User: How does a small helical binder grip a helical surface where greasy side chains lie among polar and charged ones? The target is the flagellar biosynthesis protein FlgN from Neptuniibacter.

Target: MTEQQLTELNTLLEQGILLLESLNSIYDKELEALSSKDLDRLSDTTQEKMALLNRFHDFTLERVELLKSFGYNTEIGDYGLPDAVEENPSQRVTAEHYVVIKQHLKELQQKNKRNEQAIHRSQQNVTQLLAIVRGHKKQDQLYNKAGSSGLYKAQNRIGKA

Starting binder, 63 residues: MRRRIRLLSRMAEAFERLAKNGSDDSIPEIFKILRVIQRLFSEILEDIWFGKPDDDRRRRRRD

Folding the sequences together gives this model.
Amino acid sequence: MTEQQLTELNTLLEQGILLLESLNSIYDKELEALSSKDLDRLSDTTQEKMALLNRFHDFTLERVELLKSFGYNTEIGDYGLPDAVEENPSQRVTAEHYVVIKQHLKELQQKNKRNEQAIHRSQQNVTQLLAIVRGHKKQDQLYNKAGSSGLYKAQNRIGKA
Amino acid sequence: MRRRIRLLSRMAEAFERLAKNGSDDSIPEIFKILRVIQRLFSEILEDIWFGKPDDDRRRRRRD
Repeated sequence: MTEQQLTELNTLLEQGILLLESLNSIYDKELEALSSKDLDRLSDTTQEKMALLNRFHDFTLERVELLKSFGYNTEIGDYGLPDAVEENPSQRVTAEHYVVIKQHLKELQQKNKRNEQAIHRSQQNVTQLLAIVRGHKKQDQLYNKAGSSGLYKAQNRIGKA
Repeated sequence: MRRRIRLLSRMAEAFERLAKNGSDDSIPEIFKILRVIQRLFSEILEDIWFGKPDDDRRRRRRD
């Protein structure tokens, strides 16, 4: 890999690192929104996550295209990159960027699992509260509409989008 | 990969619509959508950089 190729790759990797840092931060904001039960903040953080994920995906596609333009085979592991990455300051920067990227991705996986558990707990709480409310409504509807199928209509709305 | 991200984008738009305009009746649907979003995020994050040792799943998802 030439010095110019390494410079182009390192510039792109730095952009990817910034995106991952922003994603890591937004996962913390998502947890805060879940904890405060603030749907507007949760919607905003979800939109920010989507924007950052789209940009990160574009970054990964740009990386593949850049490596292809350098003559590397992107269909095999490590894209067929040679072991000659260590002898040059620019090659060492590239190796360091890959370490940082892997670190951020590991942290995101941990935060994603943490937030998934918080979302699951919130869903269970809402489901339990609705079962209680629907129990009261079913009982009221049964007494008020004996011989009516109103209970089934309410169940069908909740069970189907 | 692009199909999963497009699906995730549509789910996020549906989530936003319900969060802005929803009533208490919308809350269970909001959390259903949010769980799908979170699951797709988890799957995409796992695949987008590391790649899976089982490439058969990746080839089937290419469609």

Model: It has to bury nonpolar surface without stranding polar groups. All structures and binding changes here are computed, not measured. Each variant alters the template, the best binder so far, and paired substitutions share the outcome.

User: What happens to affinity with leucine 8 to phenylalanine and aspartate 25 to asparagine?

Model: Predicted affinity falls. Position 8 leaves target Met50 for Phe56 and His57, and the binder shifts, perhaps to accommodate the ring. Neither residue at 25 makes steady contact.

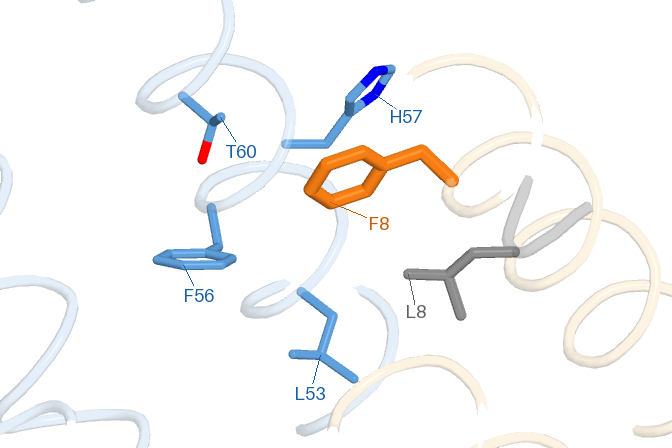
Leucine 8 to phenylalanine near target Phe56 and His57, old binder overlaid on the new pose, with the old side chain gray, the new orange and target residues blue. These views use one predicted model apiece and draw its polar contacts as dashes; the text counts only contacts that most of the models share.

User: Do isoleucine 44 to tryptophan and leucine 45 to tyrosine make the association less stable?

Model: Yes, much less, in the prediction. Both originals lie near target Leu53, where larger rings may not fit, but no reliable pose emerges to check.

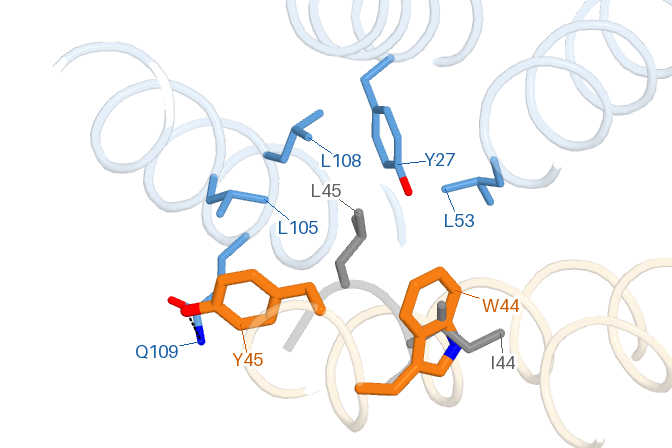
Isoleucine 44 to tryptophan and leucine 45 to tyrosine, with target Tyr27, Leu53 and Leu108.

User: Rate leucine 8 to methionine with isoleucine 48 to asparagine: helps, hurts, or neutral?

Model: Predicted to hurt. Binder Met8 keeps target Met50 and adds Leu53, but position 48 loses its hold on target Phe56, His57 and Thr60, and the pose moves. Asparagine may be too short for a polar replacement here.

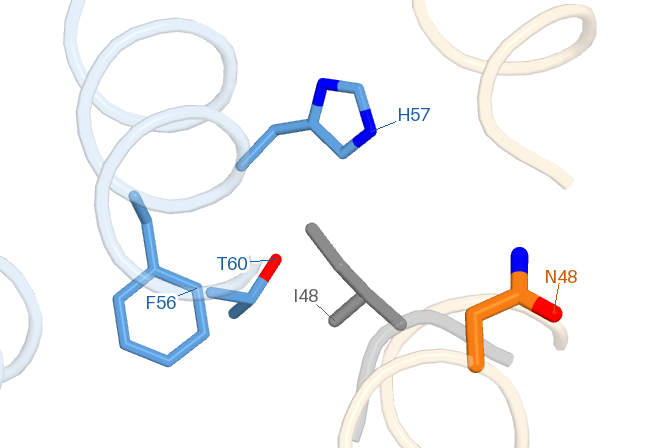
Isoleucine 48 to asparagine, with target Phe56, His57 and Thr60.

User: How does affinity respond to isoleucine 5 to valine and phenylalanine 41 to aspartate?

Model: Predicted affinity drops sharply, with no dependable pose. Binder Ile5 formerly touched target His57, while Phe41 covered target Lys49, Met50 and Leu53. Burying a carboxylate in place of that ring is probably costly.

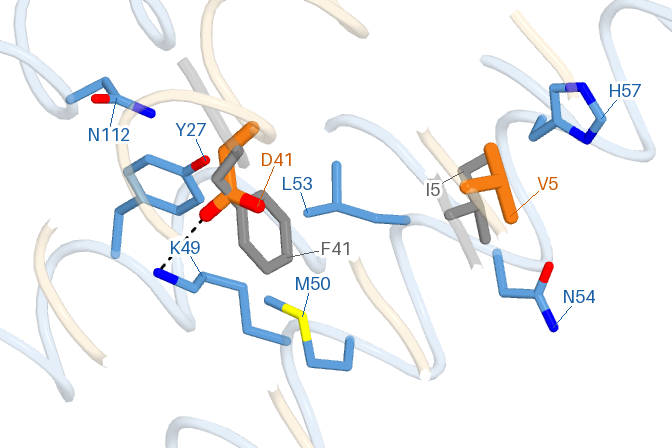
Phenylalanine 41 to aspartate and isoleucine 5 to valine, with target Met50, Leu53 and His57.

User: Is the complex destabilized by isoleucine 5 to glutamine and phenylalanine 50 to leucine?

Model: Yes, modelled stability declines. Binder Gln5 adds a hydrogen bond to target His57, but position 50 loses target Leu105 and only grazes Tyr79. The lost nonpolar contact may outweigh the bond.

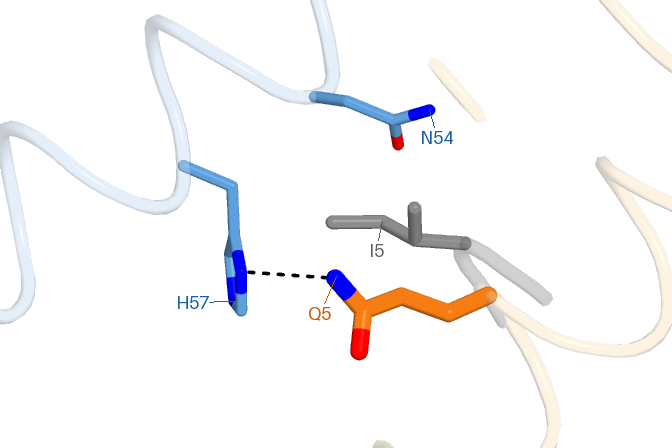
Isoleucine 5 to glutamine, with target Asn54 and His57.

User: How would you rate isoleucine 5 to glutamine with glutamate 16 to valine?

Model: The pair is predicted to help and becomes the template. Binder Gln5 hydrogen-bonds to target Asn54 and His57, while Val16 keeps the contact with target Gln47 without carrying a charge. Since Gln5 also appeared in a losing variant, its partner seems to matter.

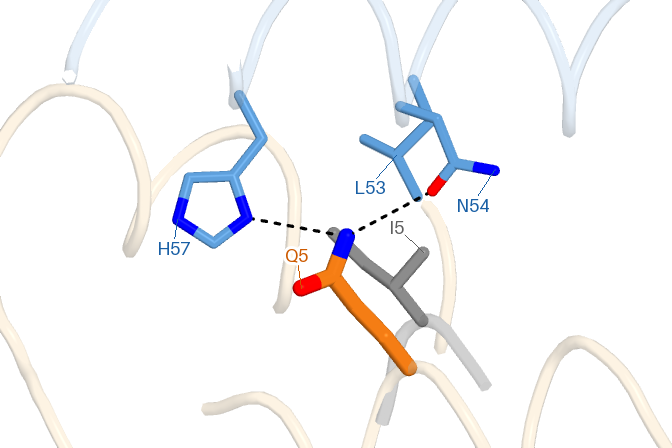
Isoleucine 5 to glutamine, with target Leu53, Asn54 and His57.

User: What do alanine 12 to threonine and phenylalanine 50 to lysine do to affinity?

Model: Computed affinity falls. Position 12 trades target Met50 for Thr46 and Gln47, and binder Lys50 loses the ring's faint contact with target Tyr79 and Leu105. Both put polar groups beside nonpolar surface, a possible cost.

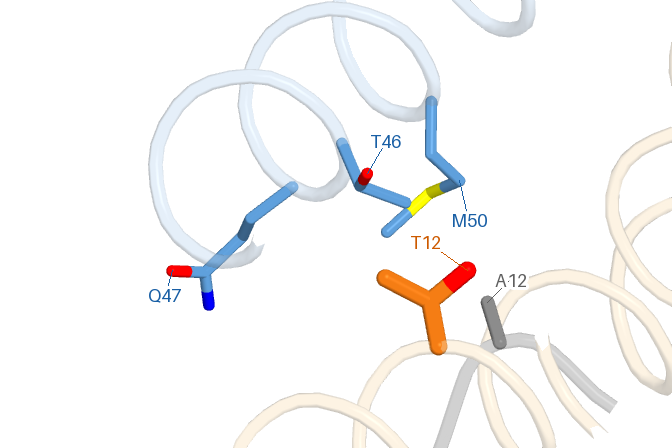
Alanine 12 to threonine, with target Thr46, Gln47 and Met50.

User: Do arginine 35 to phenylalanine and phenylalanine 41 to leucine weaken the association?

Model: Yes, greatly, and the prediction yields no trustworthy pose. Phenylalanine cannot replace binder Arg35's hydrogen bonds to target His120 and Gln123. Leucine may also underfill the space among target Leu23, Tyr27, Met50 and Leu53.

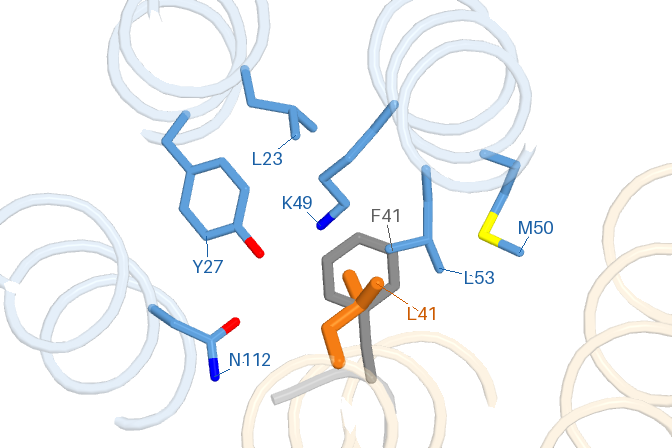
Phenylalanine 41 to leucine, with target Leu23, Tyr27, Met50 and Leu53.

User: Alanine 12 to glycine with lysine 32 to tyrosine: helpful, harmful, or neutral?

Model: Very harmful, by prediction. Binder Gly12 scarcely reaches target Met50, and position 32 loses a marginal contact with target Gln123. These small changes hardly explain the drop, though glycine may also loosen the first helix.

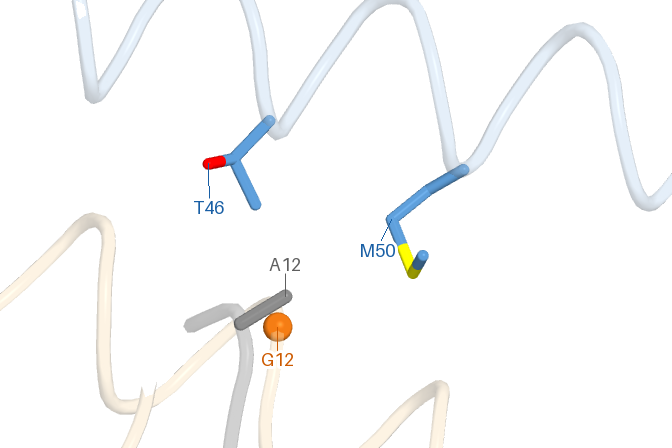
Alanine 12 to glycine, with target Thr46 and Met50.

User: Where does affinity go with isoleucine 30 to leucine and isoleucine 48 to glutamine?

Model: Predicted affinity rises, and both enter the template. Binder Leu30 settles against target Leu39, which isoleucine only brushed. Binder Gln48 retains target Leu53, Phe56 and His57, and its backbone hydrogen-bonds to Thr60. Its extra length may preserve packing that asparagine lost.

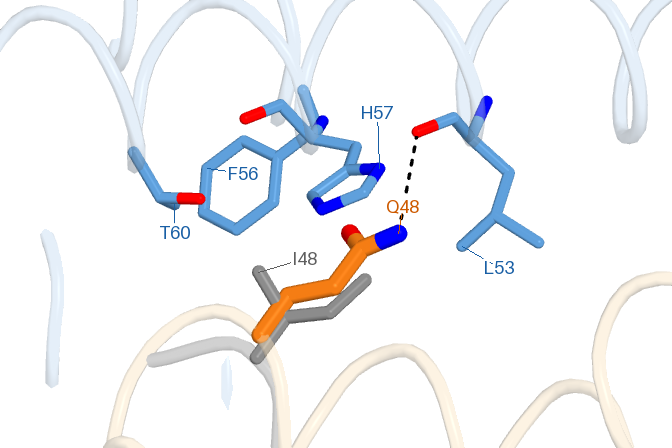
Isoleucine 48 to glutamine, with target Leu53, Phe56, His57 and Thr60.

User: Does stability suffer with phenylalanine 41 to serine and glutamate 46 to alanine?

Model: Yes, modelled stability falls steeply, and the binder shifts. Position 41 keeps target Leu53 but loses Leu23, Tyr27 and Lys49, probably leaving a cavity. Position 46 gives up its hydrogen bond to target Gln109.

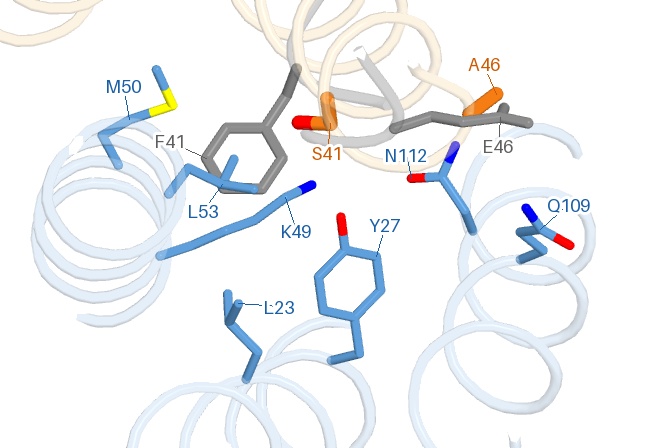
Phenylalanine 41 to serine and glutamate 46 to alanine, with target Tyr27, Leu53 and Gln109.

User: What is the verdict on leucine 8 to serine with leucine 34 to tyrosine?

Model: Predicted to hurt badly, leaving the pose uncertain. Serine offers little to target Met50, and tyrosine may crowd the spot against target Leu42 and Ile119 that binder Leu34 filled.

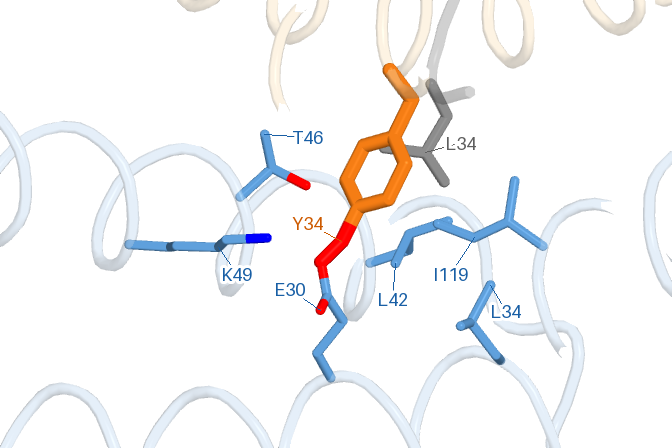
Leucine 34 to tyrosine, with target Leu42 and Ile119.

User: What happens to affinity with leucine 30 to glutamine and phenylalanine 31 to histidine?

Model: It is expected to fall. Binder Gln30 still meets target Leu39, while His31 gains Ile119 and a hydrogen bond to Ser122 on the target but loses Val126. The bond may not repay burying more polar groups.

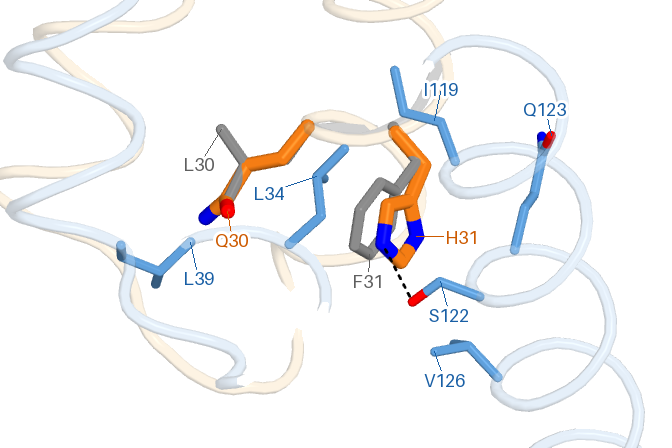
Leucine 30 to glutamine and phenylalanine 31 to histidine, with target Leu39, Ser122 and Val126.

User: Do phenylalanine 31 to leucine and glycine 51 to alanine loosen the complex?

Model: Yes, computed stability decreases. Binder Leu31 keeps target Ser122, Gln123 and Val126 and adds Ile119, while position 51 still just skims target Tyr79. The contacts offer no clear explanation.

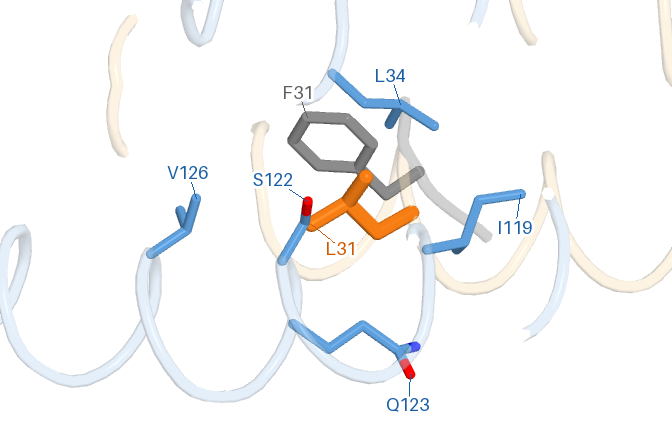
Phenylalanine 31 to leucine, with target Ile119, Ser122, Gln123 and Val126.

User: Does tryptophan 49 to tyrosine with aspartate 54 to alanine help or hurt?

Model: It is predicted to hurt greatly. Binder Tyr49 hydrogen-bonds to target Thr60 but loses Phe59, Tyr98 and Ile101, and the pose changes. The smaller ring probably cannot fill that pocket. Position 54 has no steady contact either way.

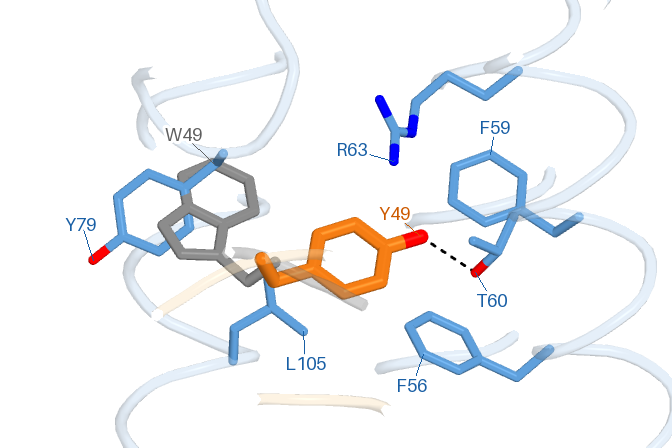
Tryptophan 49 to tyrosine near target Phe59, Thr60 and Leu105, old binder overlaid on the new pose.

User: How does affinity change with lysine 20 to leucine and glutamine 48 to isoleucine?

Model: Predicted affinity falls sharply. Position 20 loses a light touch on target Ser43. Restored binder Ile48 meets target Phe56 and Thr60 but loses Leu53, His57 and the backbone hydrogen bond. That suggests glutamine fits better, without isolating its effect.

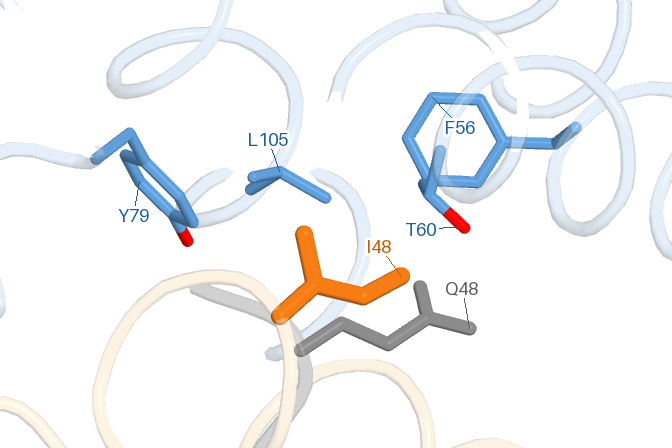
Glutamine 48 to isoleucine near target Phe56 and Thr60, old binder overlaid on the new pose.

User: Do alanine 19 to valine and serine 42 to isoleucine make the association less stable?

Model: No, it is predicted to become more stable, and both are kept. Binder Val19 rests on target Leu39 and Ser43, which alanine hardly reached. Binder Ile42 extends from target Asn112 to Leu108 and Gln109. Both plausibly fill spare room.

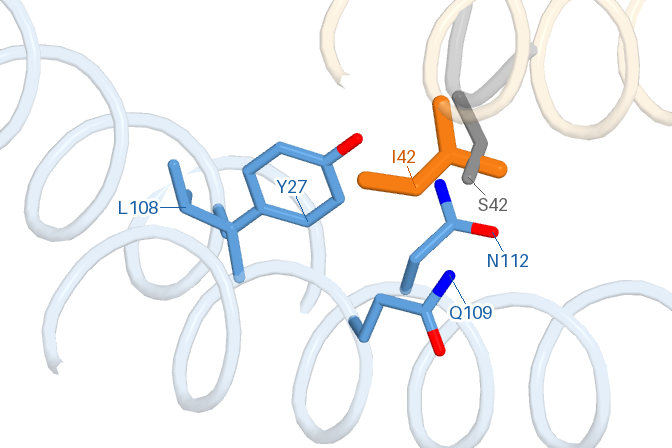
Serine 42 to isoleucine, with target Leu108, Gln109 and Asn112.

User: Which design is best overall?

Model: That last variant, carrying Gln5, Val16, Val19, Leu30, Ile42 and Gln48. It is predicted to bind far better than the start, with a confidently modelled interface.

Final binder: MRRRQRLLSRMAEAFVRLVKNGSDDSIPELFKILRVIQRLFIEILEDQWFGKPDDDRRRRRRD

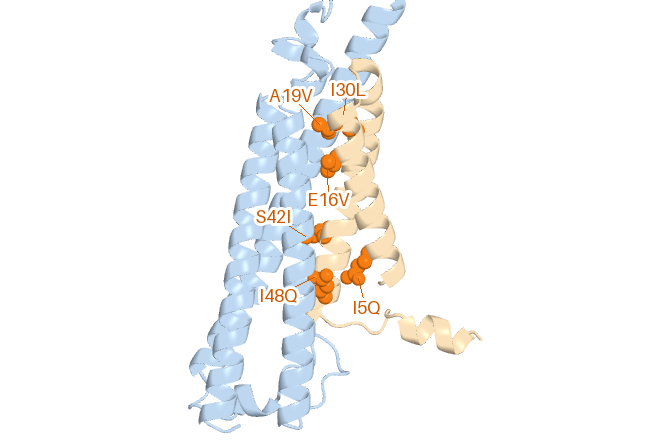
The final complex, target pale blue and binder pale orange, with side chains that differ from the start as orange spheres.

User: What does this target want from a binder?

Model: Allowing for the paired substitutions, the predictions favor a nonpolar core, mainly on the binder's second helix. Phe41 covers target Leu23, Tyr27 and Leu53, and Trp49 reaches target Phe59, Tyr98 and Ile101. Binder Phe31 and Phe50 do best left aromatic, with aliphatic side chains at 8, 30, 34, 44 and 45 and alanine at 12. Modest branched residues suit 16, 19 and 42.

Around that core, they favor long polar side chains: binder Arg35 bonding to target Glu116, His120 and Gln123, Glu46 to target Gln109, and Gln48 beside target His57. Binder Gln5 is less certain, having no steady contact in the final model.

They disfavor shrinking binder Phe41 or Trp49, forcing rings into 8, 34, 44 or 45, and trading nonpolar packing for a lone hydrogen bond.